# Antibody substitutions against an archaeal MoaD family protein

The target was a MoaD family protein from a Nitrososphaerales archaeon.

Target sequence: MIKTQVRLLGDLREAMGKEKLEIELSSNLSLKELIEDKLLRYEKLEEHLIDPATKKIRTDIIILVNERSIESSIESEIVKDGDIITLAPVVAGG

Starting antibody Fv, with each chain numbered sequentially: VH: EVQLVESGGGLVQPGGSLRLSCAASGFTFSKSAMSWVRQAPGKGLEWVSVIYTDGSTYYADSVKGRFTISRHNSKNTLYLQMNSLRAEDTAVYYCARLWHGFDVWGQGTTVTVSS VL: DIVMTQSPSFLSASVGDRVTITCRASQGVDVVYLAWYQQKPGKAPKLLIYAASILQSGVPSRFSGSGSGTEFTLTISSLQPEDFATYYCQQMDESSSITFGQGTKLEIK

Co-folded model of the target and the binder:
């Protein structure tokens, strides 16, 4: 059993009503699989995470796994036990 | 290689106007938030304005109502229209890409506002 | 807006020294939105650290960042001659306009 945490910031946090999700996996998944199989099942999260025009994750979302930025393919990133995944919109208040 | 090149700086009198341009290359411009950051002579960095991919814009209080940020995605160009210029607007103006910080900067263009 | 205050404003140190620069925020800043920059005279700033502790690509491992909430630090573990520069912290937290610290000028003895 693999336990991971997903941190949600900005409009993702507001849509879900919480800053953190605890996710359990039976095996190591790619970050893409984690998002598609565990996160997008939440309608509120899908509505705010997916760009409706492209059907892909918004390009203004910073994705971190622990302390590393995921700048290219989420398919190649494998989620491990204890990982903390951060989804943070690039925004300035004003 | 990722590159930003500013132009349009110069000497202008108080109350005048100037338009800065920033040519971007080496990345998908339309998918990046873009910003202007300035630095007065001998002073620190001051954020000026940002334009996001959805077209929303934000401004520092010191320039709000006088400056307008815009972008032309098919030309890979960011703009800053500066109106009602004041002496305190004198600075080097940097174009910067905003990602997990300002990760790409141009070389800057100098604006001098003087009588 | 969140005011970022750096200390010290000026620092003189020798090659090989461990140097620490502190940035304090007037209200909490999520670590993901905190960055550090290096600027040499006549040059554009260069991103060193993002998300408070993550090194930008190409930045030497002697640089490190830490902190959360209202206090953040940049550390250079063994100062090199090329580290002579001014350092800025910066926040882009959702609750504020983007702001920079006032800068810390580091001179090498």
């Amino acid at each position: 059993m693999i336990k991971t945490q997903v941190r949600l910031l900005g409009d993702l946090r507001e849509a879900m009503g919480k800053e953190k999700l605890e996710i359990e996996l039976s095996s190591n998944l790619s970050l893409k699989e984690l998002i598609e199989d565990k996160l997008l099942r939440y309608e509120k999260l899908e509505e705010h995470l997916i760009d409706p025009a492209t059907k892909k994750i918004r390009t203004d979302i910073i994705i971190l796994v622990n302390e590393r930025s995921i700048e290219s393919s989420i398919e190649s990133e494998i989620v491990k036990d204890g990982d903390i995944i951060t989804l943070a919109p690039v925004v300035a208040g004003g | 290689e990722v590159q930003l090149v500013e132009s349009g700086g110069g000497l202008v009198q108080p109350g005048g106007s100037l338009r800065l341009s920033c040519a971007a290359s080496g990345f998908t411009f339309s998918k990046s938030a873009m910003s202007w950051v300035r630095q007065a002579p001998g002073k620190g960095l001051e954020w000026v304005s940002v334009i996001y991919t959805d077209g929303s814009t934000y401004y520092a209080d010191s320039v709000k109502g006088r400056f307008t940020i815009s972008r032309h995605n098919s030309k890979n160009t960011l703009y800053l229209q500066m109106n009602s210029l004041r002496a305190e607007d004198t600075a080097v103006y940097y174009c910067a890409r905003l990602w997990h910080g300002f990760d790409v900067w141009g070389q800057g263009t100098t604006v001098t506002v003087s009588s | 807006d969140i005011v970022m205050t750096q200390s010290p404003s000026f620092l003189s140190a020798s090659v090989g020294d461990r140097v620490t620069i502190t940035c304090r925020a007037s209200q909490g800043v999520d670590v993901v939105y905190l960055a550090w920059y290096q600027q040499k005279p006549g040059k554009a700033p260069k991103l060193l650290i993002y998300a408070a502790s993550i090194l930008q690509s190409g930045v030497p491992s002697r640089f490190s960042g830490s902190g959360s909430g209202t206090e953040f630090t940049l550390t250079i573990s063994s100062l090199q001659p090329e580290d002579f520069a001014t350092y800025y912290c910066q926040q882009m937290d959702e609750s504020s306009s983007i702001t920079f610290g006032q800068g810390t000028k580091l001179e090498i003895k």

Every structure and binding outcome described here was computed, not measured.

## Heavy-chain tyrosine 58 to tryptophan, light-chain serine 53 to alanine

Changing heavy-chain tyrosine 58 to tryptophan and light-chain serine 53 to alanine was predicted to be neutral. In CDR-H2, the larger ring only brushed target Ala92 and Gly93, as tyrosine had, along with Gly94. In CDR-L2, alanine gave up a marginal contact with target Glu67. The starting design remained the parent sequence.

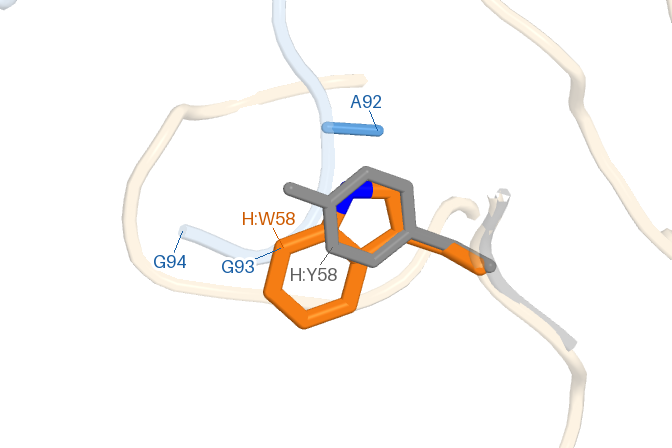
Heavy-chain tyrosine 58 (gray) to tryptophan (orange), beside target Ala92, Gly93 and Gly94 (blue). In every panel, a dashed line is a polar contact in that particular model; the discussion ignores those that don't recur across predictions.

## Light-chain glutamate 94 to leucine and serine 96 to glycine

With light-chain glutamate 94 changed to leucine and serine 96 to glycine, the modelled interaction got much weaker, and no reliable complex emerged. In CDR-L3, Glu94 had formed a salt bridge with target Arg13 and a hydrogen bond to the Gly10 backbone, neither of which a leucine side chain can make. Ser96 had bonded to target Gly93 through its backbone, which glycine might loosen. Either substitution could have been responsible, and neither was kept.

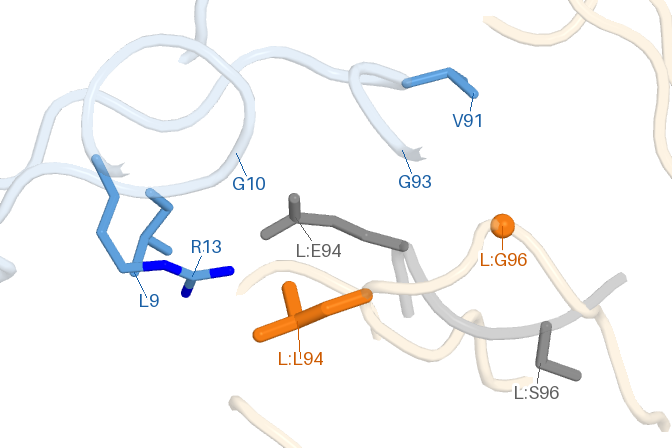
Light-chain glutamate 94 to leucine and serine 96 to glycine, with target Gly10, Arg13 and Gly93.

## Light-chain serine 97 to proline

Light-chain serine 97 to proline left predicted binding about the same. A backbone hydrogen bond from this CDR-L3 position to target Gly93 gave way to a glancing contact, suggesting that the bond was dispensable. The parent sequence kept its serine.

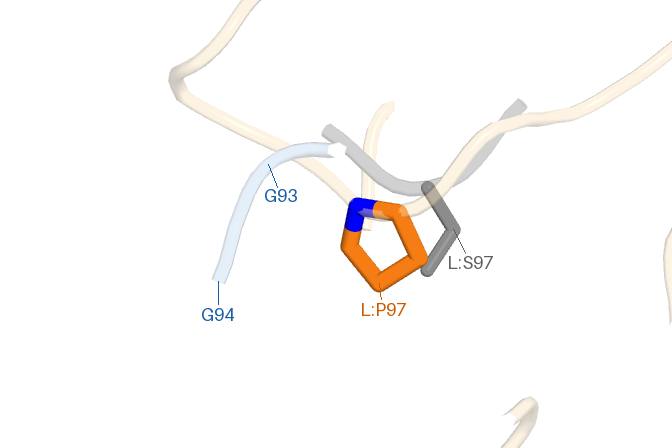
Light-chain serine 97 to proline, near target Gly93 and Gly94.

## Light-chain valine 31 to phenylalanine

Light-chain valine 31 to phenylalanine was predicted to be beneficial. Valine in CDR-L1 had hardly reached target Arg7, whereas the ring packed against this strand residue, a pairing that often suits arginine. Light-chain Tyr33 also gained packing with target Leu9, and light-chain Asp30 no longer lay close to the like charge of target Glu19. Both side effects had appeared in the neutral first variant too. This variant became the parent sequence.

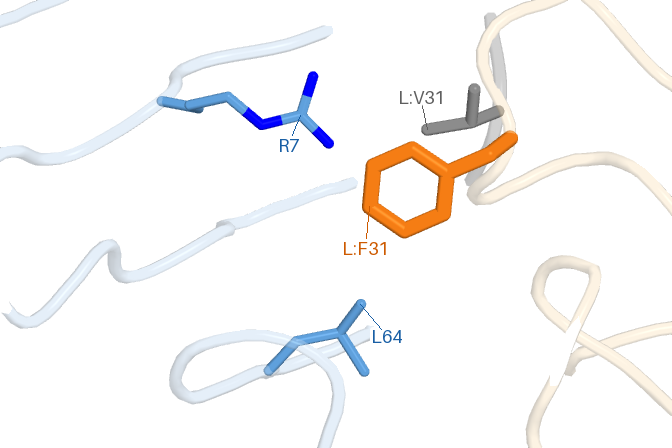
Light-chain valine 31 to phenylalanine, with target Arg7 and Leu64.

## Heavy-chain tryptophan 99 to methionine, light-chain serine 96 to tyrosine

Combining heavy-chain tryptophan 99 to methionine with light-chain serine 96 to tyrosine gave a poorer predicted binder. The broad indole in CDR-H3 had covered target Thr59 through Ile62 and Val90, while the slimmer methionine only grazed Thr59 and Val90. Light-chain Tyr96 lost the backbone bond to target Gly93. The lost packing was a plausible cause, but the effects could not be separated, and both substitutions were dropped.

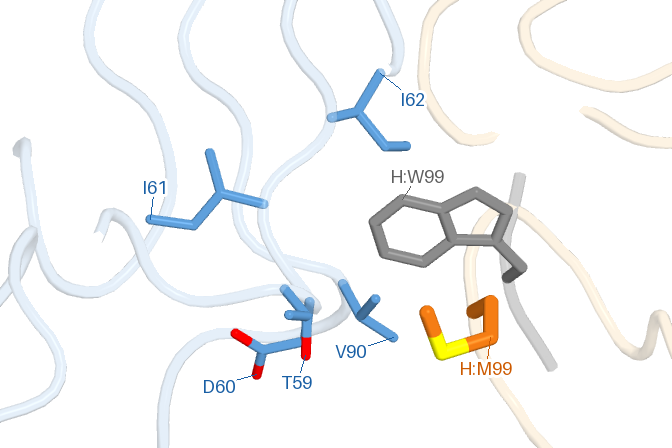
Heavy-chain tryptophan 99 to methionine, with target Thr59, Asp60, Ile61, Ile62 and Val90.

## Light-chain aspartate 30 to glutamate

Light-chain aspartate 30 to glutamate was predicted to be strongly deleterious. This CDR-L1 residue kept its salt bridge with target Arg7 and its packing on Leu9, but the longer side chain brought its charge near target Glu19. Heavy-chain Trp99 also lost its packing on target Ile62. These changes may have contributed, though they did not fully explain so large a loss. Aspartate stayed.

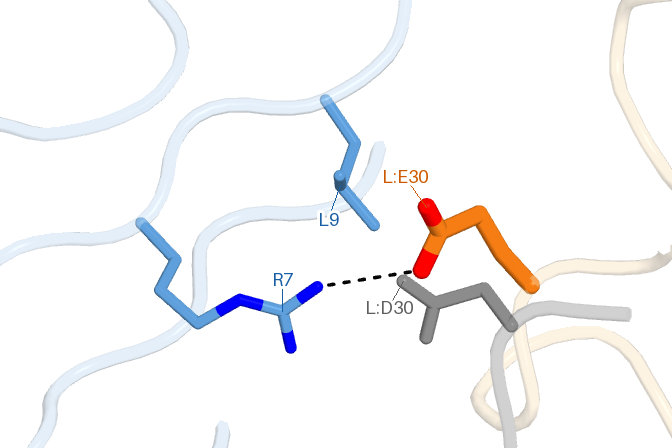
Light-chain aspartate 30 to glutamate, beside target Arg7 and Leu9.

## Light-chain phenylalanine 31 to asparagine

Replacing light-chain phenylalanine 31 with asparagine made little difference to the modelled interaction. Asparagine gave up the packing on target Arg7 and made no lasting target contact. Ring packing alone therefore seemed insufficient to explain the earlier gain, which may have owed something to removing the β-branched valine from the loop. Phe31 was retained.

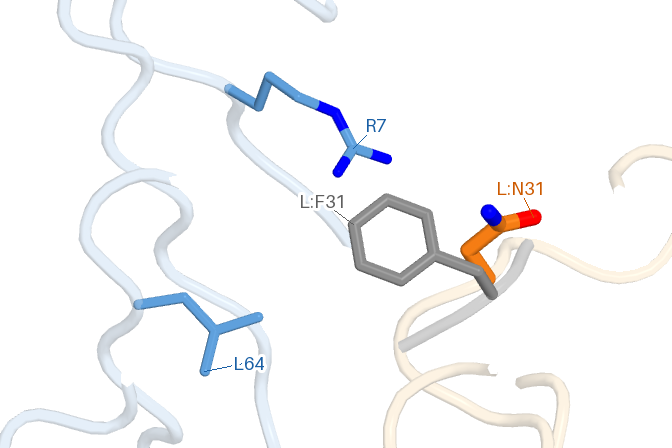
Light-chain phenylalanine 31 to asparagine, with target Arg7 and Leu64.

## Light-chain aspartate 30 to leucine

Light-chain aspartate 30 to leucine produced a far poorer predicted binder, with no dependable binding orientation. Leucine is close to aspartate in shape but cannot form the salt bridge with target Arg7. Together with the glutamate result, this suggested that both charge and short reach mattered. The parent sequence was unchanged.

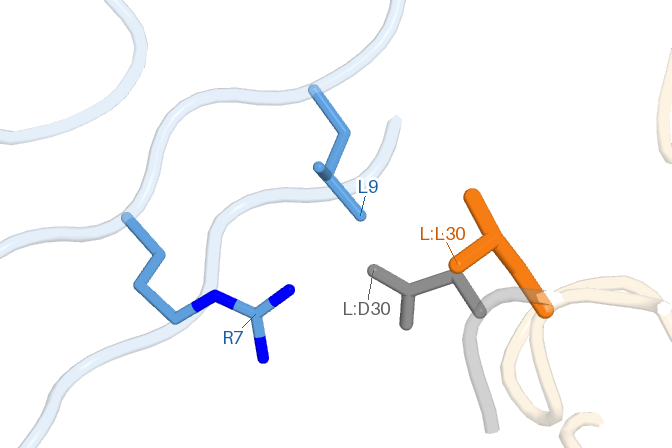
Light-chain aspartate 30 to leucine, with target Arg7 and Leu9.

## Light-chain serine 95 to tyrosine

After light-chain serine 95 was changed to tyrosine, the modelled interaction got much stronger. Serine at this CDR-L3 position had made no consistent target contact. Tyrosine packed on target Gly10 and Val91, hydrogen-bonded to the Asp11 backbone, and paired its own backbone with that of Val91. Glycine's lack of a side chain probably let the ring lie close, bridging that loop and the target's C-terminal tail.

Heavy-chain Trp47 and Tyr58 also gained packing on target Gly93, as did light-chain Val32 on target Leu64, while heavy-chain Tyr52 lost its packing on target Ala92. The substitution was carried forward.

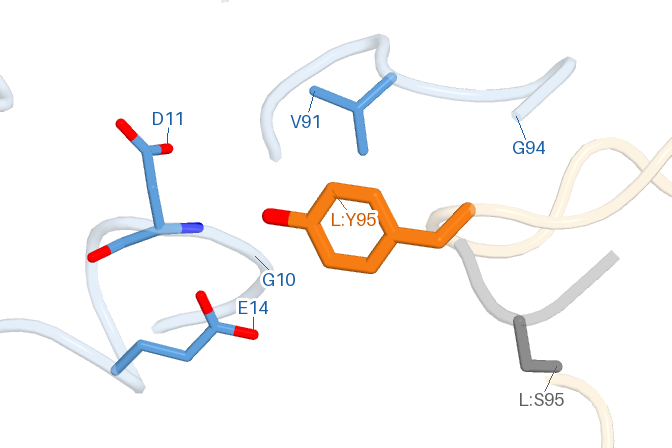
Light-chain serine 95 to tyrosine, with the old binder laid onto the new pose, near target Gly10, Asp11 and Val91.

## Heavy-chain tyrosine 58 to threonine, light-chain serine 97 to proline

Heavy-chain tyrosine 58 to threonine, together with light-chain serine 97 to proline, was predicted to be deleterious. Tyr58 had by now packed against target Gly93 and Gly94, whereas the short threonine merely skimmed Ala92. Light-chain position 97 touched the tail only lightly before and after. Since proline alone had been neutral in an earlier parent sequence, losing the ring was the likelier cause. The pair was discarded.

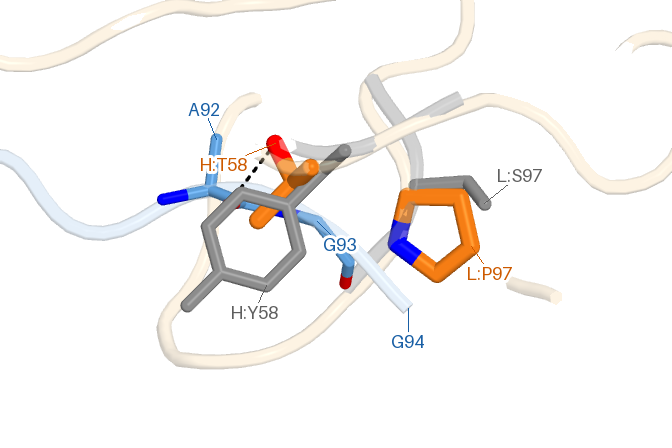
Heavy-chain tyrosine 58 to threonine and light-chain serine 97 to proline, with target Ala92, Gly93 and Gly94.

## Light-chain methionine 92 to phenylalanine and serine 97 to proline

A better predicted binder came from changing light-chain methionine 92 to phenylalanine and serine 97 to proline. Methionine in CDR-L3 had only grazed target Ile62 and Ala92, while phenylalanine packed on Ile62 and Val90, a hydrophobic patch suited to a rigid ring. Pro97 remained peripheral. Its earlier neutral result pointed to phenylalanine as the likely source of the gain, although that substitution was not tested alone. Both entered the parent sequence.

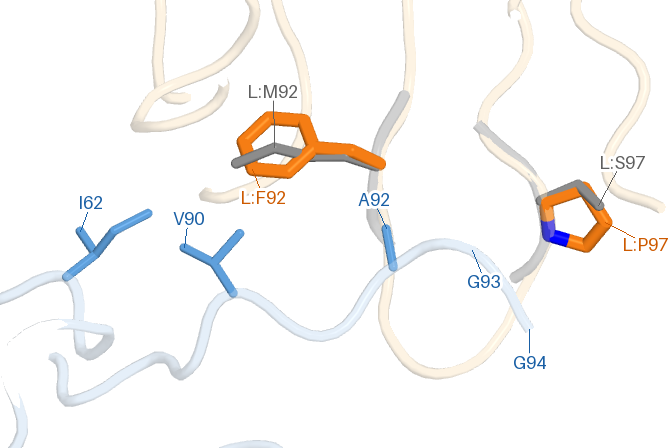
Light-chain methionine 92 to phenylalanine and serine 97 to proline, with target Ile62, Val90 and Gly93.

## Light-chain tyrosine 95 to glutamine

Light-chain tyrosine 95 to glutamine made the modelled interaction much weaker. The packing on target Gly10 and Val91 and the bonds to Asp11 and Val91 disappeared, leaving a faint contact with Arg13. Light-chain Phe92 also lost its packing on target Ile62. As with serine, a polar side chain apparently could not stand in for the ring, and Tyr95 stayed.

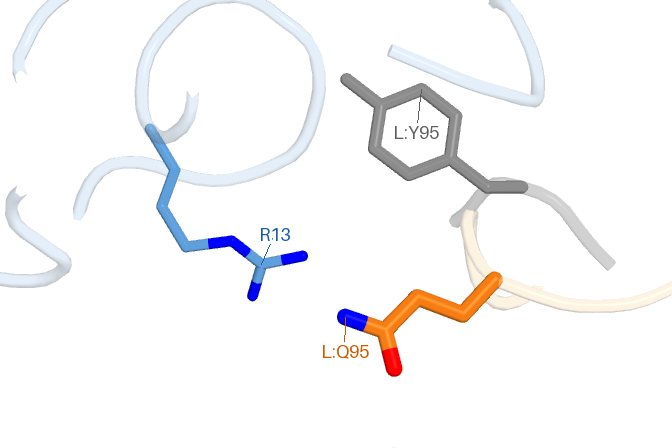
Light-chain tyrosine 95 to glutamine, with the old binder laid onto the new pose, near target Arg13.

## Light-chain aspartate 30 to glutamate and phenylalanine 92 to isoleucine

The variant carrying light-chain aspartate 30 to glutamate and phenylalanine 92 to isoleucine was a much poorer predicted binder. Glu30 again kept the salt bridge with target Arg7, while Ile92 packed on target Val91 instead of Ile62 and Val90. The antibody shifted, and heavy-chain Tyr52 lost its hold on target Val90 and the Ala92 backbone. Glutamate alone had already been very costly, so isoleucine's share was unclear. Neither was adopted.

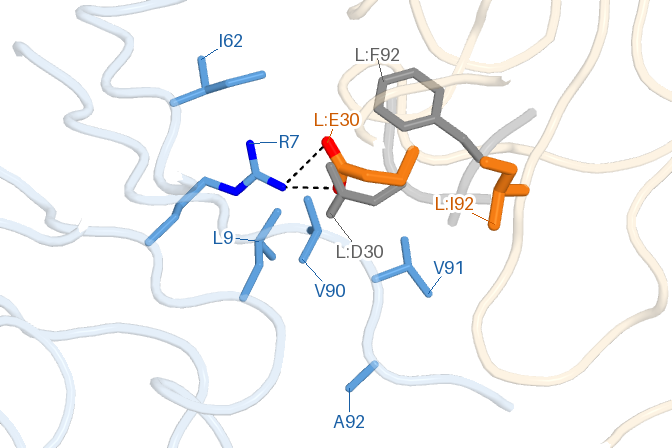
Light-chain aspartate 30 to glutamate and phenylalanine 92 to isoleucine, with target Arg7, Ile62, Val90 and Val91.

## Light-chain tyrosine 33 to tryptophan and glutamate 94 to tyrosine

Changing light-chain tyrosine 33 to tryptophan and glutamate 94 to tyrosine was predicted to be highly deleterious. In CDR-L1, Trp33 still packed on target Leu9 and Ala88 but lost the hydrogen bond to the Pro89 backbone. Tyr94 spread across the target's Gly10 region and tail and hydrogen-bonded to Glu14, but gave up the Arg13 salt bridge and the bond to Gly10. The wider contact apparently did not compensate for specific polar interactions, though neither substitution could be singled out. Both were set aside.

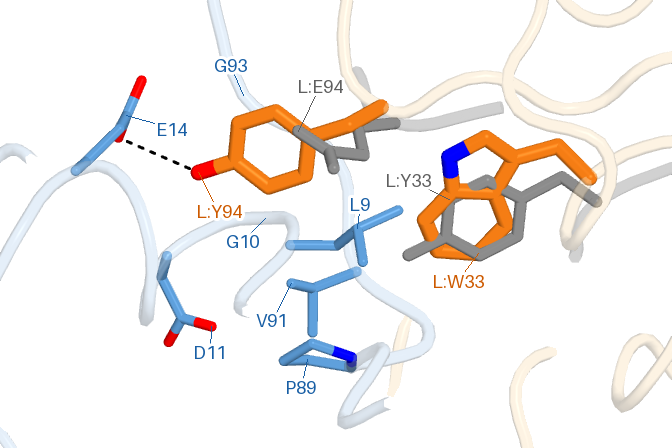
Light-chain glutamate 94 to tyrosine and tyrosine 33 to tryptophan, with target Leu9, Gly10, Glu14 and Pro89.

## Light-chain tyrosine 33 to leucine and serine 96 to glycine

Light-chain tyrosine 33 to leucine, paired with serine 96 to glycine, left the modelled interaction far weaker. Leu33 still packed on target Leu9 but lost Ala88 and the bond to Pro89, and heavy-chain Trp99 lost its packing on target Ile61 and Ile62. Gly96 preserved the backbone bond to target Gly93, making leucine the more likely cause without excluding glycine. The parent sequence stood.

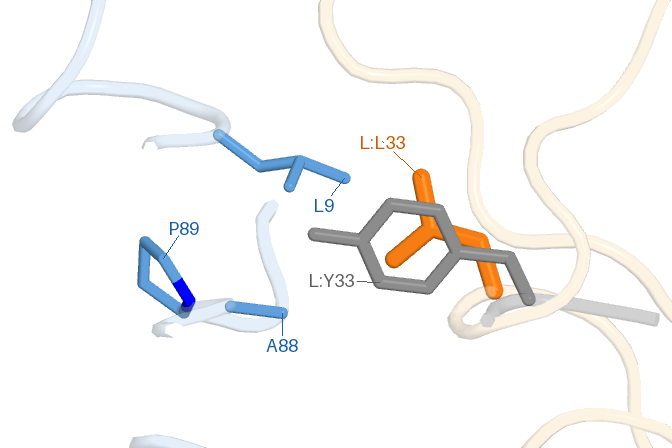
Light-chain tyrosine 33 to leucine, with target Leu9, Ala88 and Pro89.

## Light-chain tyrosine 33 to isoleucine

Light-chain tyrosine 33 to isoleucine yielded a far poorer predicted binder. Isoleucine lost the contacts with target Leu9, Ala88 and Pro89 and only brushed Val91. The antibody moved, and heavy-chain Trp47 and Tyr52 lost contacts with the target's tail. Every replacement at this position had removed the bond to Pro89, suggesting that tyrosine's ring and hydroxyl together helped position the binder. Tyr33 was kept.

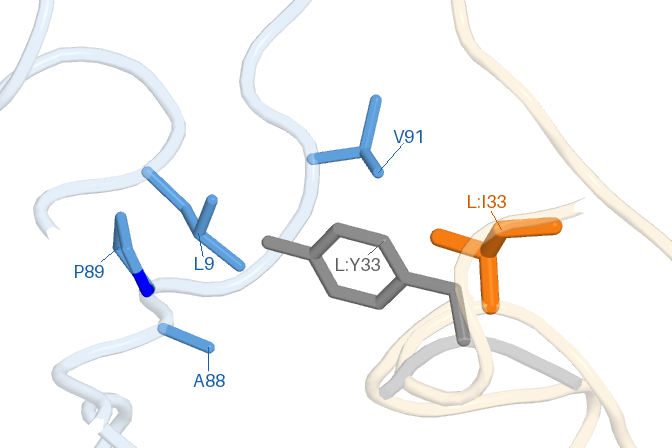
Light-chain tyrosine 33 to isoleucine, with target Leu9, Ala88, Pro89 and Val91.

## The final design and what the predictions favored

The best design carried four light-chain substitutions: valine 31 to phenylalanine, methionine 92 to phenylalanine, serine 95 to tyrosine and serine 97 to proline. It was a far better predicted binder than the starting design, with a confidently modelled interface.

Final sequence: VH: EVQLVESGGGLVQPGGSLRLSCAASGFTFSKSAMSWVRQAPGKGLEWVSVIYTDGSTYYADSVKGRFTISRHNSKNTLYLQMNSLRAEDTAVYYCARLWHGFDVWGQGTTVTVSS VL: DIVMTQSPSFLSASVGDRVTITCRASQGVDFVYLAWYQQKPGKAPKLLIYAASILQSGVPSRFSGSGSGTEFTLTISSLQPEDFATYYCQQFDEYSPITFGQGTKLEIK

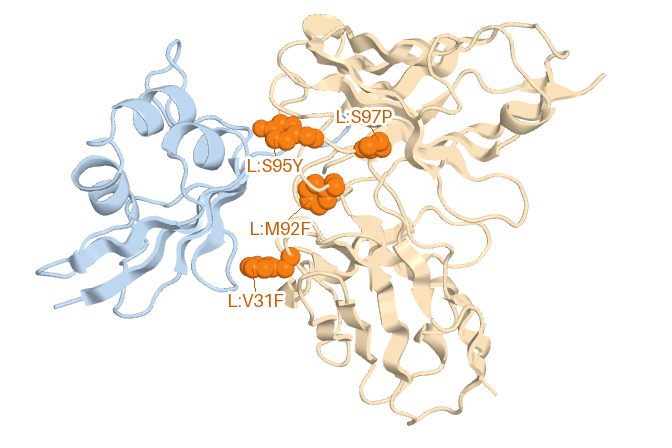
The final complex, with the target in pale blue, the binder in pale orange and the side chains that differ from the start as orange spheres.

The predictions favored aromatic side chains around the target's tail and the neighboring hydrophobic surface. The clearest cases were light-chain Tyr95, between target Gly10 and Val91, and light-chain Tyr33, which packed on target Leu9 and Ala88 and bonded to Pro89. Paired substitutions gave less direct support for light-chain Phe92 and heavy-chain Trp99 over target Ile62 and Val90, and for heavy-chain Tyr58 against the terminal glycines. Heavy-chain Tyr52 and His100 also held the tail and the Ile62 and Glu71 region, respectively, but were never varied.

The predictions also favored acidic partners for the target's arginines: specifically aspartate at light-chain position 30 for Arg7 and, less certainly, glutamate at light-chain position 94 for Arg13. Light-chain positions 31 and 97 were more tolerant. The changes to avoid, on these predictions, were lengthening or neutralizing light-chain Asp30, replacing light-chain Tyr33 or Tyr95, and trading well-placed polar bonds for extra bulk.